# Side-chain swaps in an antibody Fv against archaeal ribosomal protein eL30

The target was archaeal large ribosomal subunit protein eL30: MDIDRGIRVAVDTGNVILGSKRTIQSLKLGKGKLVVMASNIPEDLKEDIEYYAKLSEIPVYTHEGTSVELGSVCGKPFTVGALLIQDPGDSTILEMVG

The starting binder was an antibody Fv: VH: QVQLVQSGAEVKKPGASVKVSCKASGYTFDKYAINWVRQATGQGLEWMGWINPGNGDAGYAQKFQGRVTMTRNTSISTAYMELSSLRSEDTAVYYCARQSETTKGYFLDYWGQGTTVTVSS VL: QSVLTQPPSVSAAPGQKVTISCSGSSSNIGSLGVSWYQQLPGTAPKLLIYDNNKRPSGIPDRFSGSKSGTSATLGITGLQTGDEADYYCGTHDFLLEGYLVFGGGTKLTVL

This is the structural model for those sequences.
Amino acid sequence: MDIDRGIRVAVDTGNVILGSKRTIQSLKLGKGKLVVMASNIPEDLKEDIEYYAKLSEIPVYTHEGTSVELGSVCGKPFTVGALLIQDPGDSTILEMVG
Amino acid sequence: QVQLVQSGAEVKKPGASVKVSCKASGYTFDKYAINWVRQATGQGLEWMGWINPGNGDAGYAQKFQGRVTMTRNTSISTAYMELSSLRSEDTAVYYCARQSETTKGYFLDYWGQGTTVTVSS
Amino acid sequence: QSVLTQPPSVSAAPGQKVTISCSGSSSNIGSLGVSWYQQLPGTAPKLLIYDNNKRPSGIPDRFSGSKSGTSATLGITGLQTGDEADYYCGTHDFLLEGYLVFGGGTKLTVL
């Protein structure tokens, strides 16, 4: 299972927060197991994600694709700047990047 | 030839519902999201939501959450938008549009002709 | 209040050049591709520019797009009376998850 498939399975079977704003909000509460960021995320959002993820010891993975490509990986017709995996469901994604 | 053909004009009373159809042709229907956008007379474009025809998943602008439903029938390549609890402020032209993409973003490359919905008492 | 700000109107004489601006932020225009739409009176919008500066087939090269920082610009040279229309910019936004965002529109008058 490659990383993109691992993300999609987590979205389809687990509990995944999609979107930069919602990801940051949940990270502030110390929630989540893995952050995935798009390659084109604005610097101020990237800095916030990295800061709050570090405080809660939540790993951050930077996807090589843009927010359009990450949205497509998630099976969505909208941009995904960042996502937060709270429950990977059937995905082995946490073992791949953790 | 990519084409989106919408259903005809509707006149409704407050409190009723309207369902606008958008028949697609000239491309693989389930490969592209359909967006719905409305425009009141003399006003700008207002995004309402999208539907993914491949799986039927839809997302709505918060303003319309709870009043709008977007659906599709893939066997006839047709998308639908239903708006309930109509008010006079819902008087507008309603457009469907096909969403296309590059690695840098999304855009609406083909638009239906528009469906005028008039809500009057 | 639109997230993307456009001037409400612009005007120029036939044959002249006009530019229409679209101001946004780092979460939209600064990071994502901009599209432009032309809406002739009484008609549906039509895609004019995508991906900041690309023209779909059938759009003449006197229409151009550019982006600098958080601002995008539509340029129209050799203005014709048939260019009289409303023009909208559009993009997505990292903070408005799932939303397609349009500017408020600019009415171009060809005098």

Structures and binding outcomes alike were in silico predictions, drawn from a model of the interface rather than measured. Residues were numbered sequentially along each chain, not by an antibody scheme.

The site consisted mostly of loops. Heavy-chain Ala33, Trp50, Gln99 and Tyr106 gathered around target Pro77, while heavy-chain Glu101 and Thr103 met the target stretch from Thr66 to Glu69. Light-chain Phe94 sat among target Asn40, Ile41, Pro42, Leu45, Ser67 and Gly81, with light-chain Leu95 against target Leu45 and light-chain Glu97 against target Gly19. Each design was built from, and compared with, the best so far, called the working design.

## Light-chain Phe94Lys and Leu95Val

Computationally, the binder carrying light-chain Phe94Lys and Leu95Val bound far less favorably than the working design. It could not be placed reliably, so its contacts were uncertain. Putting a charge among target Ile41, Pro42 and Leu45 was a plausible cause, although shortening light-chain Leu95 may also have contributed.

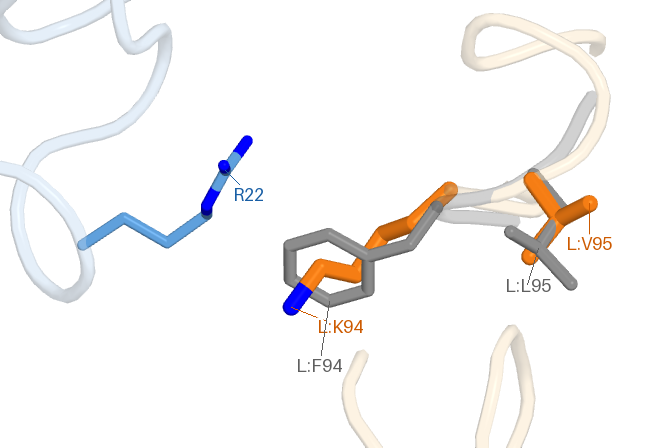
Light-chain Phe94Lys and Leu95Val near target Arg22, with the old binder laid onto the new pose (old side chains gray, new orange, target blue). Only one of the repeated predictions is pictured each time, with dashes for its possible hydrogen bonds; only those that persist from model to model count as bonds in the text.

## Heavy-chain Tyr106Ser

For heavy-chain Tyr106Ser, predicted binding deteriorated sharply relative to the working design. The tyrosine had lain across target Val68, Pro77, Phe78 and Thr79, whereas the serine variant gave no dependable pose. Serine kept a hydroxyl but lacked the ring, which suggested that this largely nonpolar patch needed broad coverage.

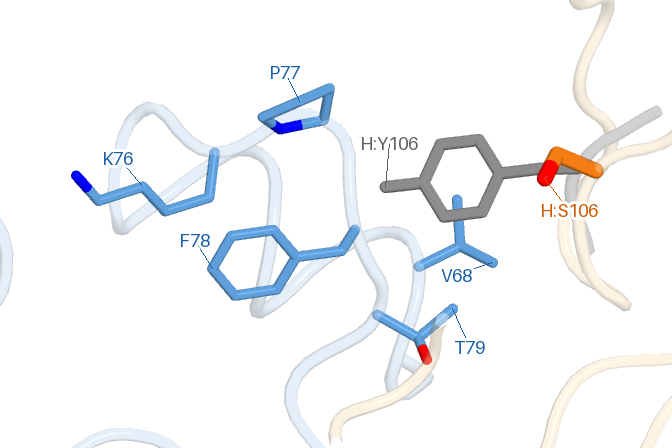
Heavy-chain Tyr106Ser with target Val68 and Lys76 through Thr79.

## Heavy-chain Glu101Asp and light-chain Leu32Ile

With heavy-chain Glu101Asp and light-chain Leu32Ile made, recognition of the target was expected to continue essentially unaltered. The shorter aspartate no longer reached target Val68, and the isoleucine, like the leucine, only grazed the target. The backbone of light-chain Ser31 gained a hydrogen bond to target Asn40. Neither swap was kept.

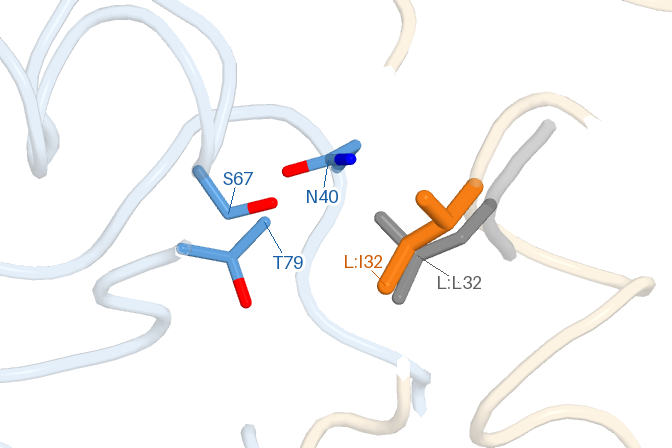
Light-chain Leu32Ile with target Asn40, Ser67 and Thr79.

## Heavy-chain Gln99His and light-chain Glu97Asp

In the model, the binder carrying heavy-chain Gln99His and light-chain Glu97Asp bound less favorably than the working design. The glutamine had hydrogen-bonded to the backbone of target Pro77, and the glutamate had rested on target Gly19. Altered reach or geometry could have disturbed either contact, but the new pose was too uncertain to tell.

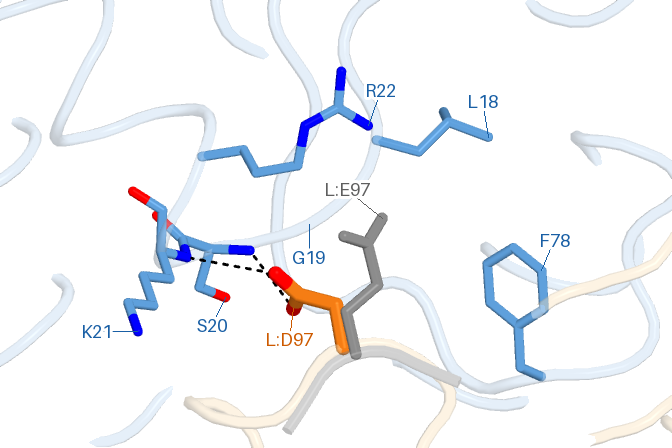
Light-chain Glu97Asp with target Leu18 through Arg22 and Phe78.

## Light-chain Ser26Glu and Ser31Lys

For light-chain Ser26Glu and Ser31Lys, predicted binding remained about the same. Both serines had skirted target Pro42. The lysine now packed against it, the glutamate stayed marginal, and heavy-chain Glu101 lost contact with target Val68. This rim appeared to tolerate the charged pair without benefiting, and the working design was retained.

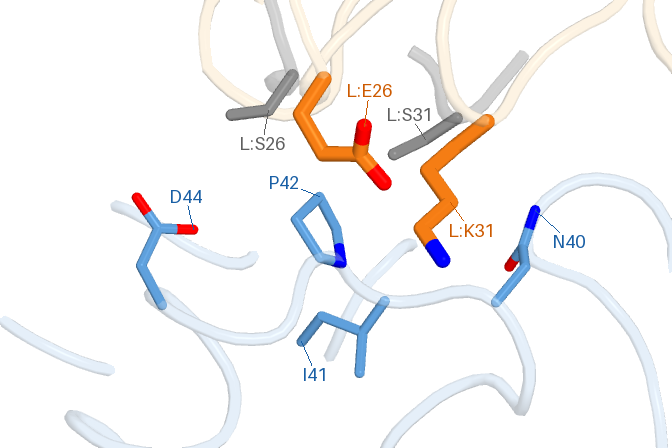
Light-chain Ser26Glu and Ser31Lys with target Asn40, Ile41, Pro42 and Asp44.

## Heavy-chain Thr103Arg

Once heavy-chain Thr103Arg was made, recognition was predicted to improve greatly. Arginine preserved the threonine's backbone hydrogen bond to target Thr66 and its packing against target Glu69, and added a salt bridge to that glutamate. Pairing a long, positive side chain with the carboxylate probably explained the gain. The swap entered the working design.

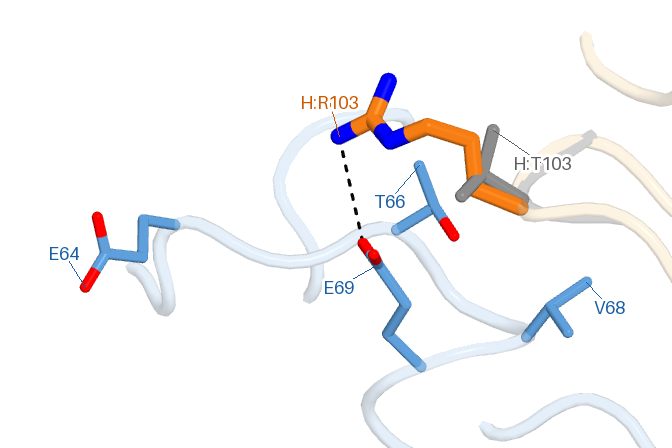
Heavy-chain Thr103Arg with target Glu64, Thr66, Val68 and Glu69.

## Light-chain Phe94Leu

Computationally, the binder carrying light-chain Phe94Leu bound much less favorably than the working design. Of the pocket that phenylalanine had occupied, leucine engaged only target Pro42, and light-chain Glu97 lost a hydrogen bond to the backbone of target Gly81. New contacts from light-chain Ser31 and Leu32 did not compensate. Hydrophobicity alone seemed insufficient without the ring's size and flat shape.

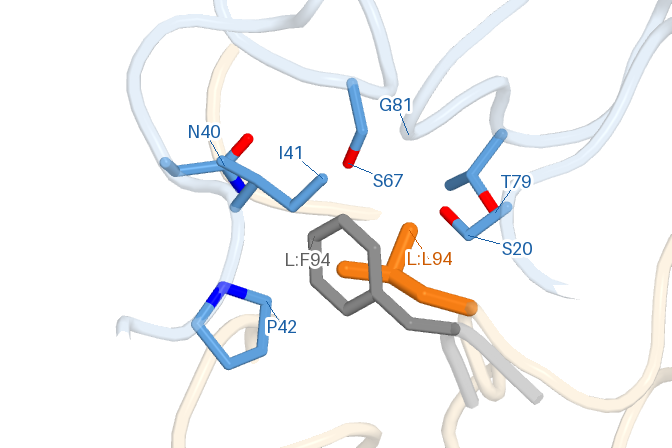
Light-chain Phe94Leu with target Asn40, Ile41, Pro42, Ser67 and Gly81.

## Light-chain His92Tyr and Leu100Thr

For light-chain His92Tyr and Leu100Thr, predicted binding deteriorated severely. The histidine had brushed target Thr79, while the tyrosine made no stable target contact, and neither did either residue at position 100. Light-chain Glu97 lost hydrogen bonds to the backbone of target Ser20 and Gly81 and met target Arg22 instead, suggesting an indirect effect through the shape of the binder's loop.

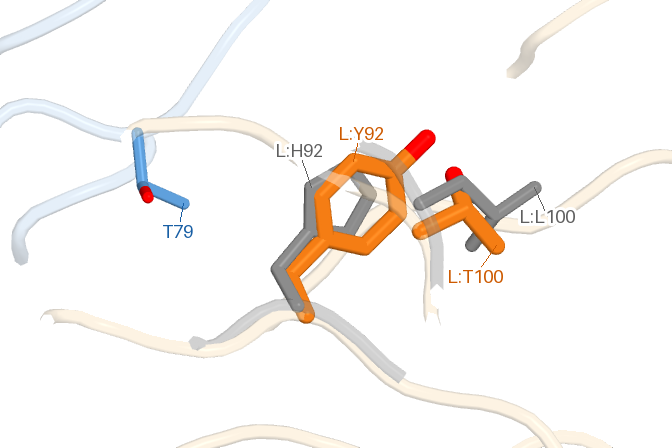
Light-chain His92Tyr and Leu100Thr with target Thr79.

## Heavy-chain Gly105Ser and light-chain Ser31Asn

With heavy-chain Gly105Ser and light-chain Ser31Asn made, recognition was expected to improve. Heavy-chain position 105 still only grazed target Val68, but the previously marginal light-chain position 31 now packed against target Pro42 and hydrogen-bonded through its backbone to target Asn40. Heavy-chain Arg103 settled against target Thr66, light-chain His92 met target Thr79, and light-chain Glu97 traded a hydrogen bond with the target backbone at Gly81 for one at Lys21. The swaps' contributions could not be separated, and both were carried forward.

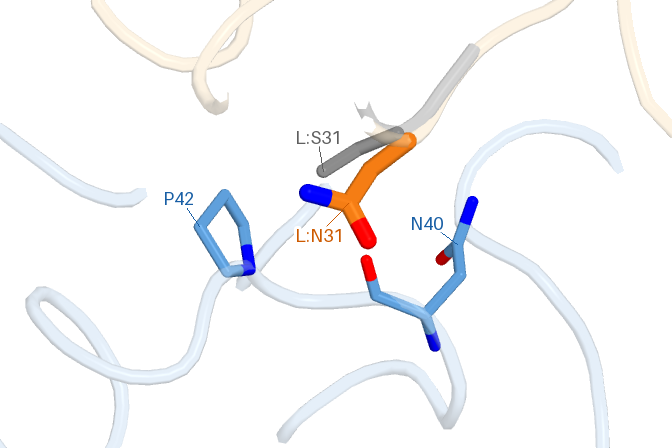
Light-chain Ser31Asn with target Asn40 and Pro42.

## Heavy-chain Tyr106Phe and light-chain Phe94His

As modelled, the binder carrying heavy-chain Tyr106Phe and light-chain Phe94His bound far less favorably than the working design. The new phenylalanine kept the tyrosine's packing partners. The histidine hydrogen-bonded to target Ser67 but gave up target Asn40, Ile41, Leu45 and Gly81, and light-chain Glu97 lost target Gly19 and Lys21. The smaller, more polar ring was the likelier cause, although a cost from removing the tyrosine hydroxyl could not be excluded.

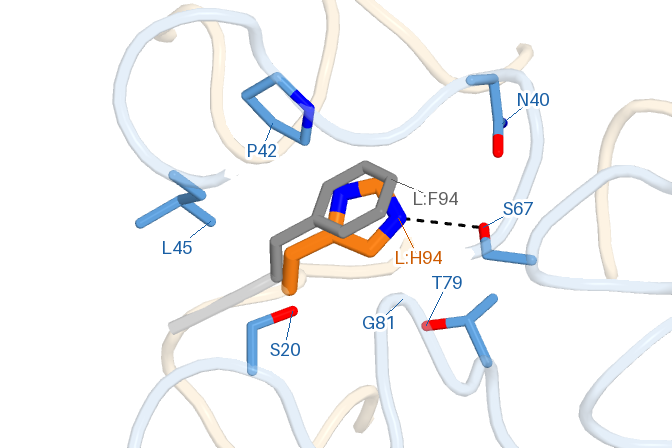
Light-chain Phe94His with target Asn40, Pro42, Leu45, Ser67 and Gly81.

## Light-chain Gly98Val

For light-chain Gly98Val, computed binding fell steeply relative to the working design. Glycine had scarcely reached target Phe78, and valine found no lasting partner. The losses lay elsewhere: light-chain Phe94 left target Leu45, light-chain Glu97 left target Lys21, and heavy-chain Glu101 left target Val68. The branched side chain may have prevented a loop conformation available to glycine.

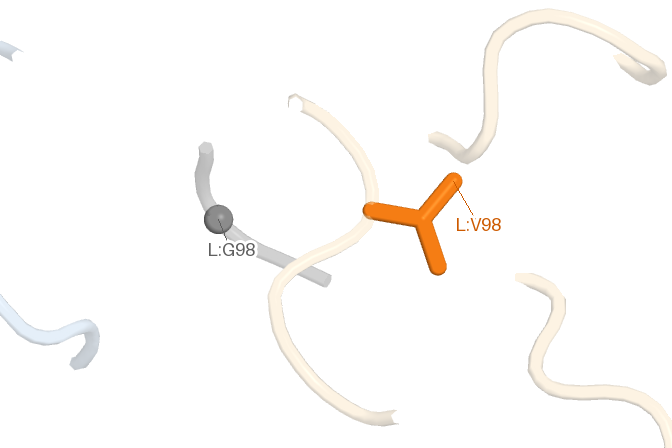
Light-chain Gly98Val, with the old binder laid onto the new pose and no target residue near enough to draw.

## Heavy-chain Thr102Pro and Tyr106Arg

With heavy-chain Thr102Pro and Tyr106Arg made, recognition was predicted to deteriorate greatly. The arginine hydrogen-bonded to the backbone of target Lys76 and Pro77, but retained only Pro77 of the tyrosine's packing partners. The proline backbone bonded to target Ser72, while the flanking heavy-chain Glu101 and Arg103 lost target Val68 and Thr66, respectively. New polar bonds apparently could not repay these losses.

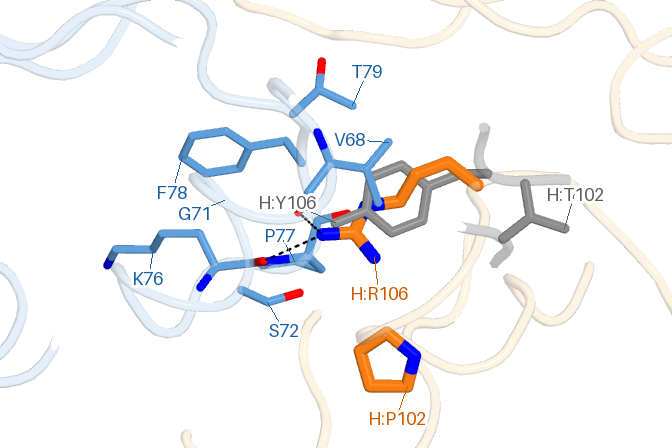
Heavy-chain Thr102Pro and Tyr106Arg with target Val68, Ser72 and Lys76 through Thr79.

## Heavy-chain Trp50Ile and light-chain His92Tyr

Computationally, the binder carrying heavy-chain Trp50Ile and light-chain His92Tyr bound much less favorably than the working design. Tryptophan had covered target Pro77 and Phe78; isoleucine reached only Pro77, from which heavy-chain Ala33 withdrew. The tyrosine still met target Thr79, but light-chain Glu97 lost its bond to target Lys21. Reduced aromatic coverage was a reasonable explanation, though His92Tyr had also accompanied an earlier large decline.

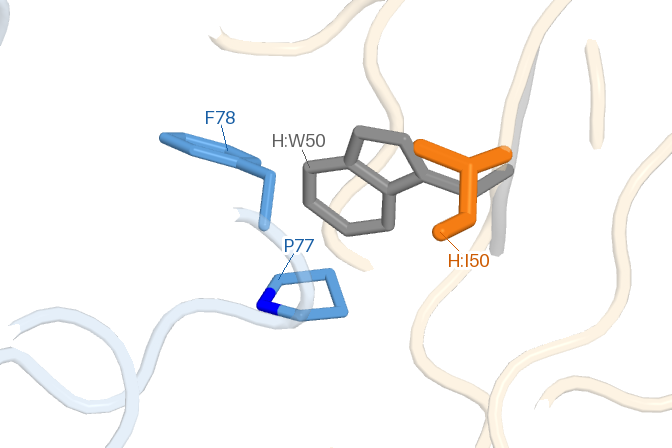
Heavy-chain Trp50Ile with target Pro77 and Phe78.

## Light-chain Asn31Ile and His92Phe

For light-chain Asn31Ile and His92Phe, predicted binding deteriorated sharply. Isoleucine stayed against target Pro42 but lacked the backbone hydrogen bond to target Asn40. Light-chain position 92 shifted from target Thr79 to Phe78, and light-chain Leu32 took up the Thr79 contact. Either change could have been responsible, and added hydrophobicity brought no evident benefit.

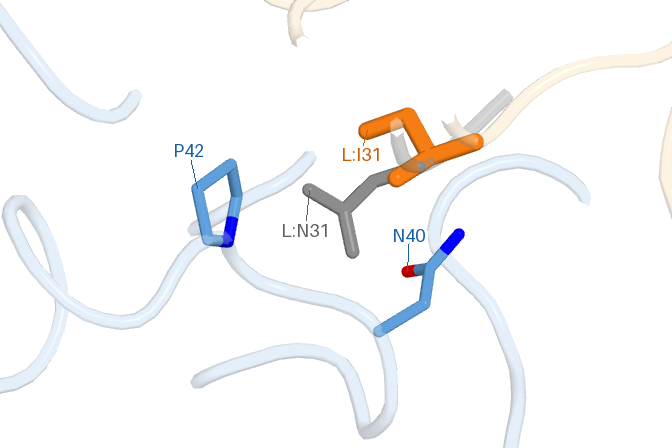
Light-chain Asn31Ile with target Asn40 and Pro42.

## Heavy-chain Tyr106Trp and light-chain Asn31Leu

Once heavy-chain Tyr106Trp and light-chain Asn31Leu were made, recognition was expected to become far poorer. No trustworthy pose emerged to explain why. Tryptophan may have been too bulky for the tyrosine's place between target Val68 and Pro77, or leucine may have suited the surroundings of target Asn40 poorly.

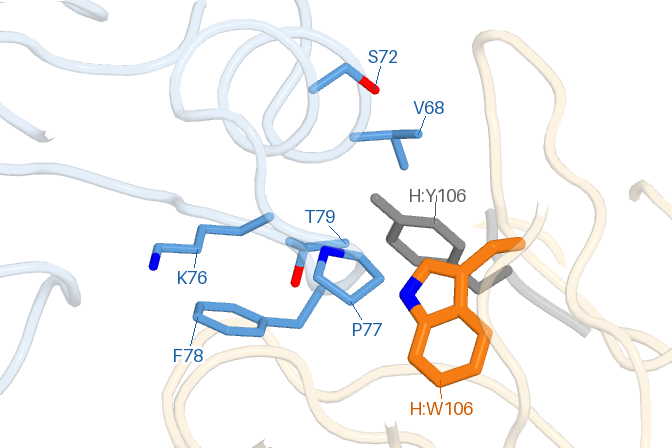
Heavy-chain Tyr106Trp with target Val68, Ser72 and Lys76 through Thr79.

## Light-chain Ser26Ile

In the model, the binder carrying light-chain Ser26Ile bound comparably to the working design. Isoleucine packed against target Pro42, which serine had only skimmed, and light-chain Asn31 gained a hydrogen bond to the backbone of target Asn40. Extra contact at this edge seemed to count for little, and the swap was not kept.

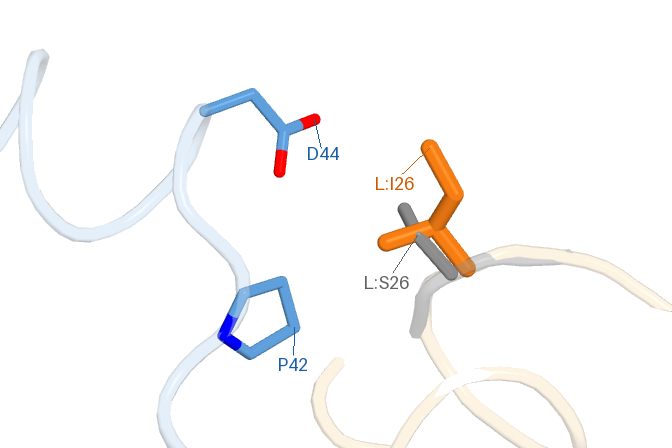
Light-chain Ser26Ile with target Pro42 and Asp44.

## Heavy-chain Lys104Leu and light-chain Leu100Thr

For heavy-chain Lys104Leu and light-chain Leu100Thr, predicted binding improved relative to the working design. The lysine had hardly touched target Val68, whereas leucine packed against target Thr66. Light-chain position 100 stayed off the target, but light-chain Glu97 left target Gly19 and Lys21 to pack against Val80 and hydrogen-bond to Thr79 and the Gly81 backbone. Light-chain His92 lost its packing against target Thr79. The gain could have reflected new nonpolar contact, a resettled loop, or both, and the pair was carried forward.

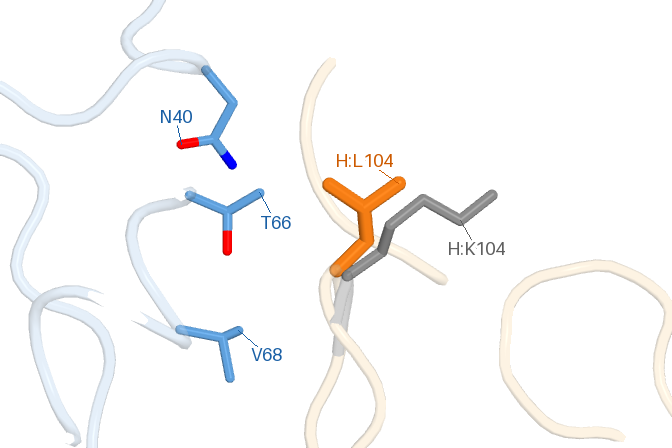
Heavy-chain Lys104Leu with target Asn40, Thr66 and Val68.

## Light-chain Gly98Arg

With light-chain Gly98Arg made, recognition was predicted to deteriorate. Arginine packed against target Phe78 but brought its positive charge close to target Arg22. Light-chain Glu97 returned to target Gly19, surrendering target Thr79, Val80 and Gly81. Repulsion may have contributed, but because uncharged valine had also been disfavored, a need for glycine's small size or flexibility better fitted both results.

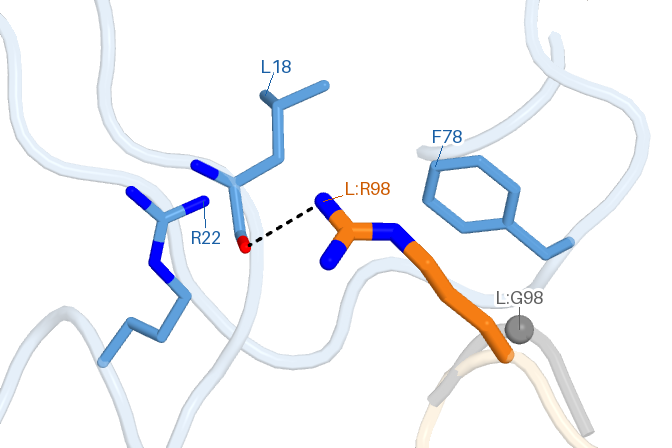
Light-chain Gly98Arg with target Leu18, Arg22 and Phe78.

## The combined swaps and the target's preferences

The best design overall had this sequence: VH: QVQLVQSGAEVKKPGASVKVSCKASGYTFDKYAINWVRQATGQGLEWMGWINPGNGDAGYAQKFQGRVTMTRNTSISTAYMELSSLRSEDTAVYYCARQSETRLSYFLDYWGQGTTVTVSS VL: QSVLTQPPSVSAAPGQKVTISCSGSSSNIGNLGVSWYQQLPGTAPKLLIYDNNKRPSGIPDRFSGSKSGTSATLGITGLQTGDEADYYCGTHDFLLEGYTVFGGGTKLTVL

It combined heavy-chain Thr103Arg, Lys104Leu and Gly105Ser with light-chain Ser31Asn and Leu100Thr, and was predicted to bind far better than the starting Fv. Its confidently modelled interface also included a salt bridge from heavy-chain Asp57 to target Lys76 and a hydrogen bond from heavy-chain Tyr106 to the backbone of target Phe78.

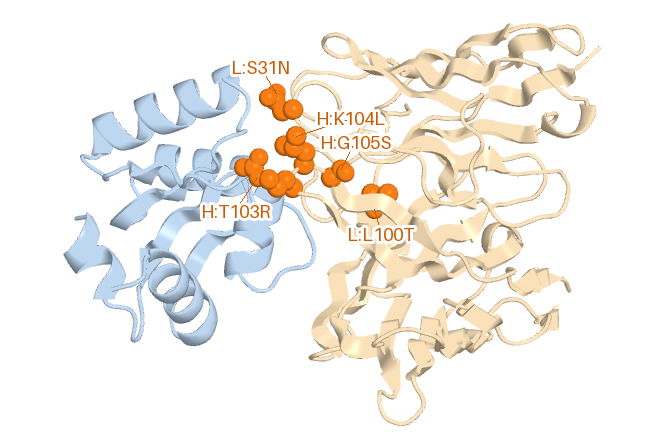
The whole final complex, with the target pale blue, the binder pale orange and side chains that differ from the start as orange spheres.

The predictions favored an interface built on aromatic anchors: light-chain Phe94 in the pocket beside target Pro42, and heavy-chain Tyr106, probably aided by heavy-chain Trp50, over target Pro77 and Phe78. The clearest gain came from a long, positive side chain at heavy-chain position 103, opposite target Glu69. Heavy-chain Leu104 against target Thr66 and light-chain Asn31 beside target Asn40 were also favored, though each was introduced only with a partner swap. Light-chain position 98 preferred glycine, perhaps to let light-chain Glu97 reach the target backbone.

The predictions argued against smaller or more polar replacements for light-chain Phe94, against removing the ring of heavy-chain Tyr106, and against a bulky side chain at light-chain position 98. Every other swap of heavy-chain Tyr106, and every larger ring at light-chain His92, also appeared in a disfavored design, although only in pairs. Overall, they favored adding complementary contacts around the aromatic core while leaving its packing and supporting loop intact.